Biochemist: The target is a response regulator from Alphaproteobacteria: MRTSLNLAPASSHAERSRPANDDPVRRGGDDSGPATILVVEDEVLIRLAVADYLRTCGYRVLEASTGEEAQAVFGNDEHIEVLLTDIDLGRGMNGFELARWARGQHPNVRIMLTSGVSRMAQTAGELCELPLFKKPYPHEQLAEEIRRRLNAMRHAGPGD

The starting minibinder is: PTLIEAENALFSIQSARFKALKEVERKGFVTEEEKRQIKSYNERELELKAEVKRKEREYEAANQ

Folding the sequences together gives this model.
């Protein structure tokens, strides 16, 4: 499952609320806590693995499984700095529609659109390359771990 | 059009293209009209990407 519309690490193809210059991603006007990323992904194993990777790197991570849930999270938290969303969110709003809404409602949020496990892992790795953050491990390992878990889930069944 | 307006137009075309490709995937075939529609979305997307890039440069220049 792959499209050619993933965002590049340092330059988005369409969406930037604020570039990461020589400073880490941080909450605006308040430096009392870590920068916040909202991860939007409908597949639970992918979402949990990516969120854990980013948390280990040093980010505060919020999660949503749908575009609509993501909108609600924006309504509850005033300090989201990065929106990391899969393009294919299953039924309902897709990631492009969520990005359009976020740009209109929260113009300073950095928007990162991904398609597929490899692109999601690569983007997470790039976020962990900012100066105050350190990758817990190479993003290729994150992608392989996700694929391994998905394959085991399809073949082993959770009740075993 | 403003930078935000250009970005929103780009997102809208990208969403339309994504939906068209998902429908082709679901049904397993593509009609000639669908081929033309997807080609039109691709062309429009390229135009809008260039427009967004130009607007980004204008915005940065105006806000130095």
């Amino acid at each position: 499952m792959r499209t050619s519309l993933n965002l590049a690490p340092a330059s988005s193809h369409a969406e930037r609320s604020r570039p990461a210059n020589d400073d880490p991603v941080r909450r605006g006007g308040d430096d009392s806590g870590p920068a916040t990323i909202l991860v939007v992904e409908d597949e639970v194993l992918i979402r949990l693995a990516v969120a854990d990777y980013l948390r280990t790197c040093g980010y505060r991570v919020l999660e949503a499984s749908t575009g609509e849930e993501a909108q609600a999270v924006f309504g509850n938290d005033e300090h989201i700095e990065v929106l990391l969303t899969d393009i294919d969110l299953g039924r309902g709003m897709n990631g492009f529609e969520l990005a359009r809404w976020a740009r209109g409602q929260h113009p300073n949020v950095r928007i990162m659109l991904t398609s597929g496990v490899s692109r999601m892992a690569q983007t997470a790795g790039e976020l962990c390359e900012l100066p105050l953050f350190k990758k817990p491990y190479p993003h290729e390992q994150l992608a392989e771990e996700i694929r391994r878990r998905l394959n085991a889930m399809r073949h082993a069944g959770p009740g075993d | 059009p403003t930078l935000i307006e250009a970005e929103n137009a780009l997102f809208s075309i990208q969403s339309a293209r994504f939906k068209a490709l998902k429908e082709v995937e679901r049904k397993g075939f593509v009609t000639e009209e669908e081929k033309r529609q997807i080609k039109s979305y691709n062309e429009r997307e390229l135009e809008l990407k260039a427009e967004v890039k130009r607007k980004e440069r204008e915005y940065e220049a105006a806000n130095q």

Structural biologist: Every structure and binding effect here is a computer prediction, not a measurement.

Biochemist: What does A9E+Q14G do to the binder?

Structural biologist: Both sit in helix 1, where A9 makes no lasting contact and Q14 rests against target F96. The mutant outperforms the starting design in silico and becomes the parent. E9 stays free and G14 only grazes F96, but the binder resettles. Its N8 eases off target R100, while its F11 gains target I111 and L113. Removing the glutamine may let F11 reach this hydrophobic patch, though neither mutation is tested alone.

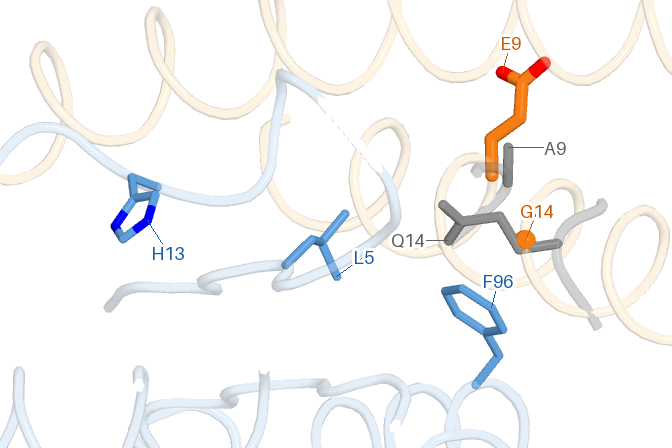
Q14G and A9E with target L5, H13 and F96; in the close-ups, old side chains are gray, new ones orange and target residues blue. Dashes in these pictures mark polar contacts in a single prediction; a bond that most other predictions lack is treated as absent in the text.

Biochemist: And F11K+Y59F?

Structural biologist: Binder F11 nestles among target A99, R100, I111 and L113, while Y59, in helix 2, is off the interface. This mutant ranks far lower than the parent, with no reliable docking predicted. Lysine probably fails because it brings a positive charge into a largely nonpolar site beside an arginine.

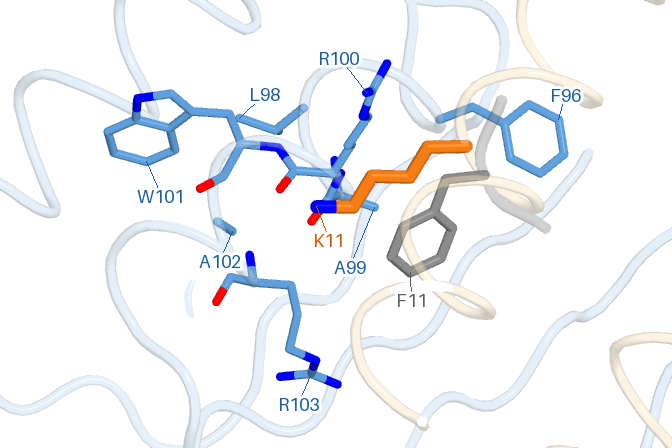
F11K overlaid on the parent's pose, with target residues including F96, A99, R100 and R103.

Biochemist: What about R57M+E60I?

Structural biologist: Neither of these helix 2 residues engages the target. Predicted affinity is about the same, so the parent stays. The binder moves somewhat, but the new hydrophobic side chains find no partner either.

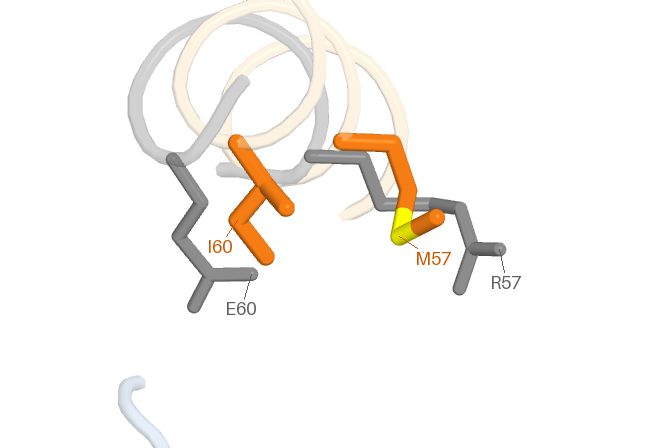
R57M and E60I, with the parent overlaid on the mutant's pose and no target residue near enough to draw.

Biochemist: How does K19L+E56G fare?

Structural biologist: Binder K19, in helix 1, forms a salt bridge with target E97; E56, in helix 2, has no regular partner. The mutant underperforms by a wide margin in silico and yields no trustworthy complex. Leucine cannot replace the charge pairing, and glycine may loosen helix 2, so either could be responsible.

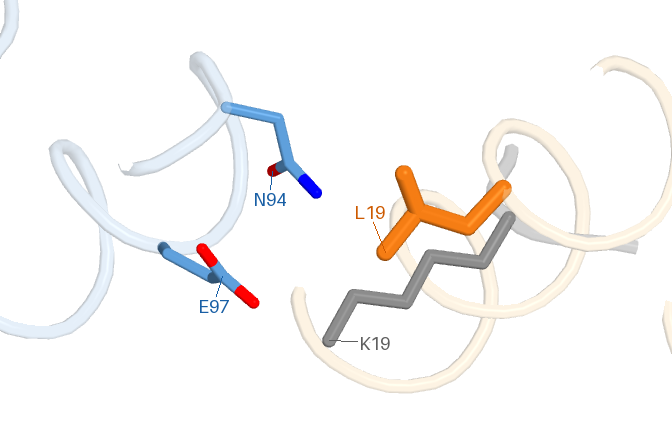
K19L overlaid on the parent's pose, beside target N94 and E97.

Biochemist: What happens with N8M+G14M?

Structural biologist: In the parent, N8 just brushes target R100, and G14 hardly reaches target F96. Predicted affinity is higher, and this mutant becomes the parent. With some repositioning, M8 lies along target R100, R103 and G104, and M14 leans on F96. Flexible, nonpolar methionine plausibly suits both the arginines' hydrocarbon stems and the aromatic ring, though the two contributions cannot be separated.

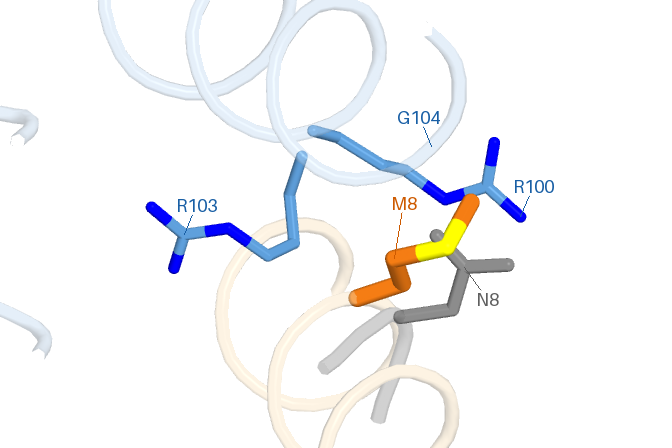
N8M with target R100, R103 and G104.

Biochemist: What about I4T+E7Q, near the start of helix 1?

Structural biologist: Both binder residues touch target R103. E7 forms a salt bridge with it and also contacts target L5. The mutant ranks lower than the parent. In an adjusted pose, T4 still touches R103, and Q7 hydrogen-bonds to R103 and the backbone of target A8. Those neutral bonds may be a poor trade for the salt bridge.

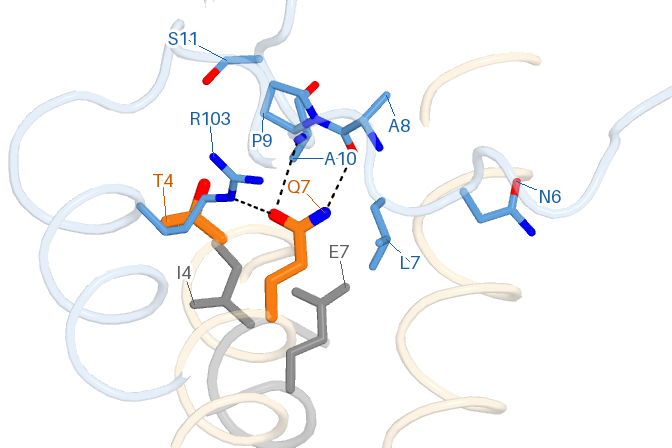
I4T and E7Q with target residues including L7, A8 and R103.

Biochemist: And M8D+Y59E?

Structural biologist: Binder M8 covers target R100, R103 and G104, whereas Y59 is uninvolved. Predicted affinity is far lower. D8 gains a salt bridge with R100 but reaches neither R103 nor G104. As the binder slides, its F11 meets R103 and its S12 loses a hydrogen bond to R100. Methionine's broad coverage seems worth more than a charge pair here, although Y59E may share the blame.

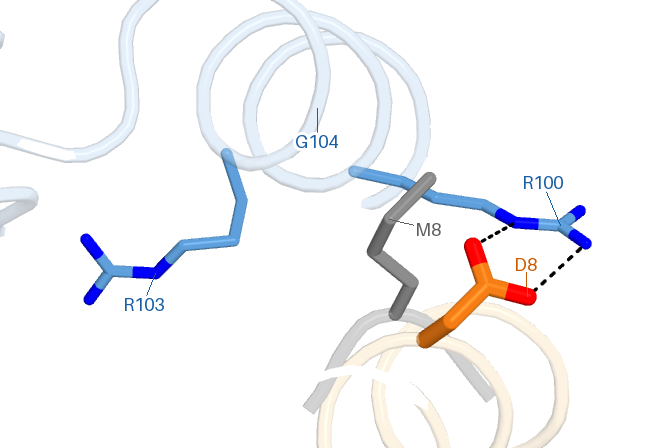
M8D with target R100, R103 and G104.

Biochemist: What does E7Q+V30A give?

Structural biologist: E7 has its contact with target L5 and its bridge to R103; V30 is in the loop between the binder's helices, clear of the target. In silico, the mutant underperforms heavily. Q7 holds on to nothing, A30 stays free, and the displaced binder loses the hydrogen bond from its S15 to target E97. The missing charge may leave helix 1 poorly anchored.

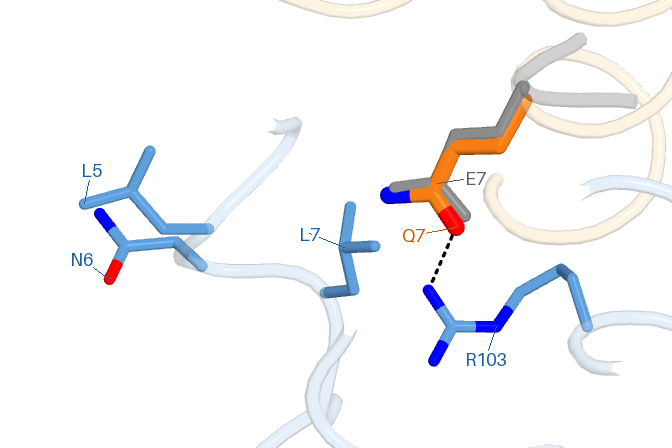
E7Q with target L5, N6, L7 and R103.

Biochemist: How about S12D+V30A?

Structural biologist: Binder S12 hydrogen-bonds to target R100, and V30 has no partner. The mutant ranks about level with the parent, which is kept. D12 forms a salt bridge with R100, and a shift brings binder F11 to target L7 and binder M14 to target L5. However, binder S15 lets go of target E97, so gains and losses may cancel. V30A appears tolerable, which points to E7Q in the previous mutant.

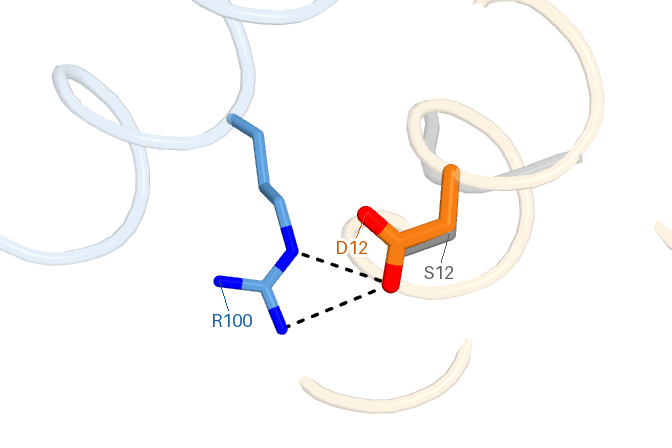
S12D beside target R100, with the parent overlaid on the mutant's pose.

Biochemist: And M8L+Q64M?

Structural biologist: M8 spans target R100, R103 and G104, while Q64 is the binder's free C-terminal residue. Predicted affinity is lower. L8 keeps both arginines, with a backbone hydrogen bond to R100, but misses G104. The binder moves enough for its F11 to touch R103, and M64 remains unengaged. Branched leucine may lack methionine's reach, assuming the terminal change matters little.

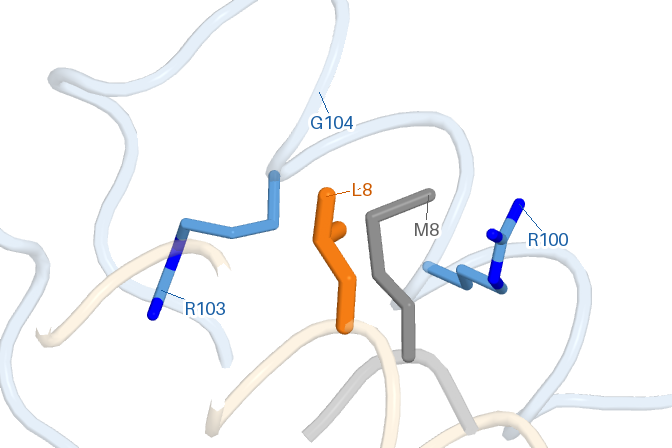
M8L with target R100, R103 and G104.

Biochemist: What comes of E7Q+S40A?

Structural biologist: E7, again, pairs with target R103 and touches L5; S40, in helix 2, sits outside the interface. The mutant ranks far below the parent. It docks differently, with Q7 against target I46 and V117 and A40 still unengaged. Every mutant carrying E7Q has lost ground, which suggests that the glutamate helps hold the binder at this site.

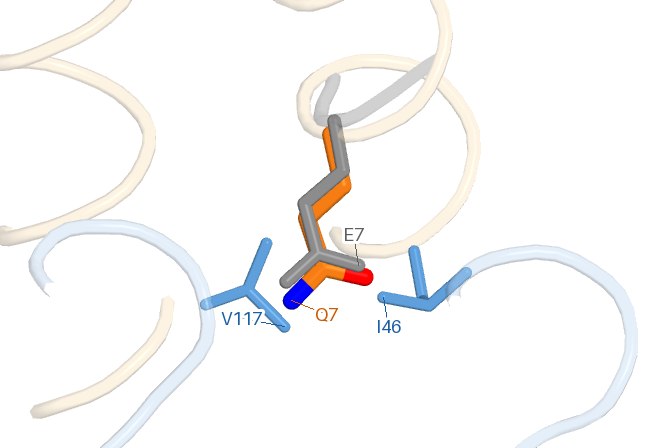
E7Q near target I46 and V117, with the parent overlaid on the mutant's pose.

Biochemist: What about Y59F+Q64N?

Structural biologist: Both lie toward the binder's C-terminus, and neither has a stable hold on the target. Predicted affinity is essentially unchanged, and the parent remains. The pose drifts, but neither replacement picks up a contact. Since Y59F is tolerated here, F11K looks the likelier cause of the earlier collapse.

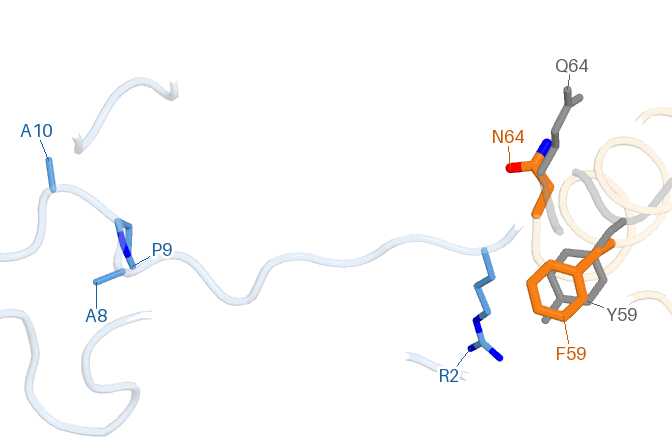
Y59F and Q64N with target R2, A8, P9 and A10.

Biochemist: How does M8E+F18P do?

Structural biologist: M8 lies across target R100, R103 and G104, and F18, further along helix 1, sits against target I87, D88, N94 and F96. The mutant underperforms drastically in silico, with no dependable binding mode. Proline removes the aromatic ring and probably kinks the helix, while glutamate puts a charge where methionine fitted. Either might suffice.

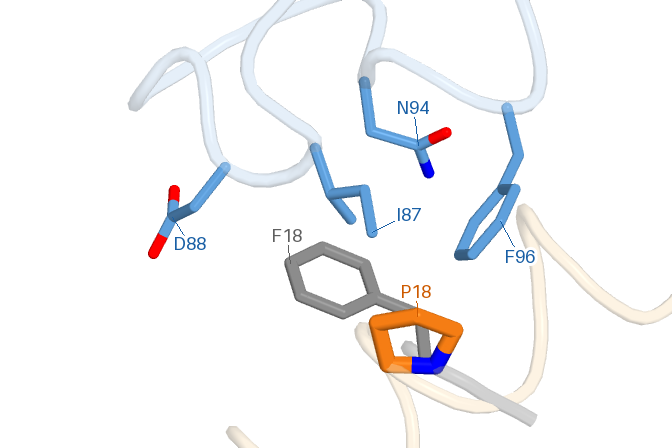
F18P overlaid on the parent's pose, with target I87, D88, N94 and F96.

Biochemist: And M14W+S15R?

Structural biologist: Binder M14 contacts target F96, and binder S15 hydrogen-bonds to target N94 and E97. This one ranks much lower, and its placement on the target is uncertain. Arginine could in principle pair with E97, but both replacements are bulky and may crowd the middle of the interface.

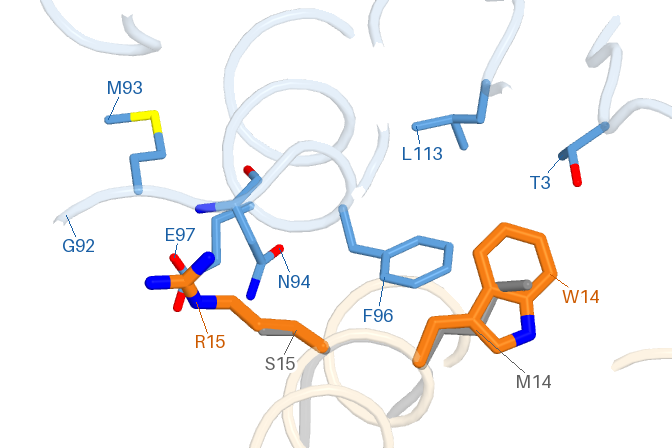
M14W and S15R overlaid on the parent's pose, with target residues including N94, F96 and E97.

Biochemist: What does S12Y+F18H do?

Structural biologist: S12 supplies a hydrogen bond to target R100, and F18 fills the site around target I87, D88, N94 and F96. Predicted affinity is much lower, and no convincing complex emerges. Histidine is smaller and more polar than phenylalanine, and tyrosine may be too large where serine and aspartate fit. The two effects cannot be untangled.

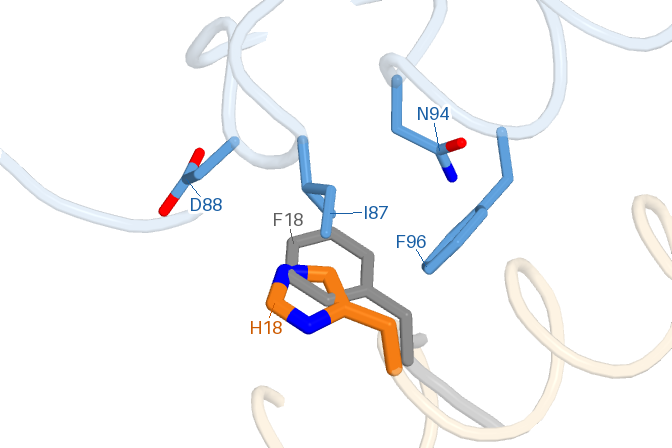
F18H overlaid on the parent's pose, with target I87, D88, N94 and F96.

Biochemist: And I4T+V30A?

Structural biologist: Binder I4 rests on target R103, and V30 is out in the loop. The mutant outperforms the parent in silico and replaces it. T4 keeps R103 and adds a hydrogen bond to target R2, while A30 touches nothing. As the pose adjusts, binder E7 gains a salt bridge with R2, and binder M14 reaches target L5. Threonine's hydroxyl may help recruit the target's N-terminal segment, though V30A could contribute. The earlier setback with I4T probably came from E7Q.

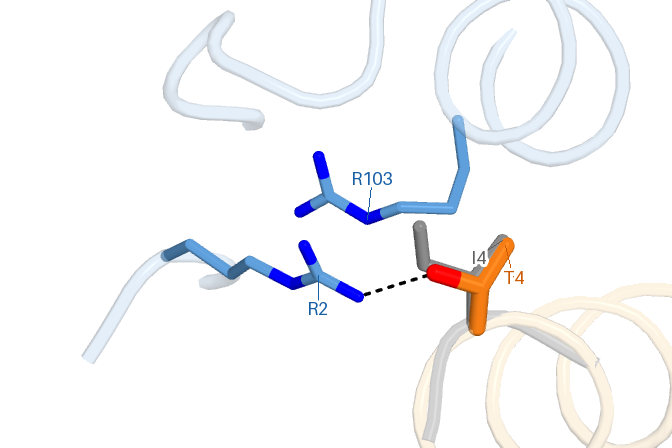
I4T beside target R2 and R103, with the parent overlaid on the mutant's pose.

Biochemist: Which design is best overall?

Structural biologist: That last one, carrying I4T+N8M+A9E+Q14M+V30A. It ranks far higher than the start, and its interface is predicted with confidence. Its sequence is: PTLTEAEMELFSIMSARFKALKEVERKGFATEEEKRQIKSYNERELELKAEVKRKEREYEAANQ

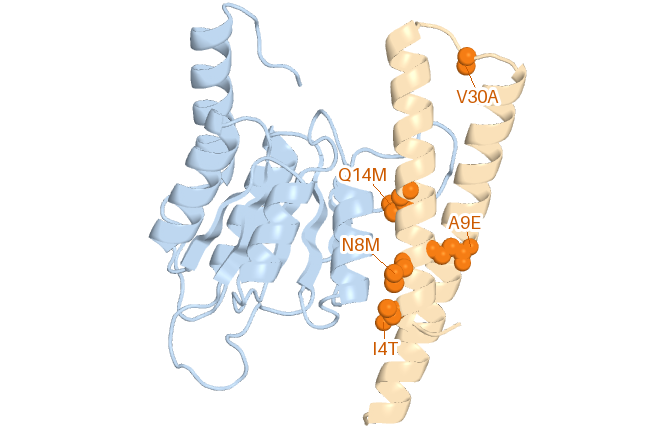
The final complex, with the target pale blue, the binder pale orange and side chains that differ from the start as orange spheres.

Biochemist: So what does this target want from a binder?

Structural biologist: The predictions favor one helix with a nonpolar center and matched charges toward its ends. Binder F11 sits by target A99, R100, I111 and L113, and binder F18 by target I87 and F96. Methionine suits position 8, along target R100, R103 and G104, and position 14, against target F96 and L5.

Around that center, they favor threonine at 4 and glutamate at 7 for target R2 and R103. Serine or aspartate fits at 12 for target R100, and serine at 15 for target N94 and E97. The lysines at 19 and 22 pair with target E97 and D88, although 22 is never varied.

Because the mutations come in pairs, the warnings are inferences. Avoid neutralizing 7 or 19, putting acid or leucine at 8, replacing either phenylalanine with a polar residue or proline, and adding bulk at 12 or at 14 and 15 together. The binder's loop and helix 2 make little contact, and changes there show no clear predicted benefit of their own.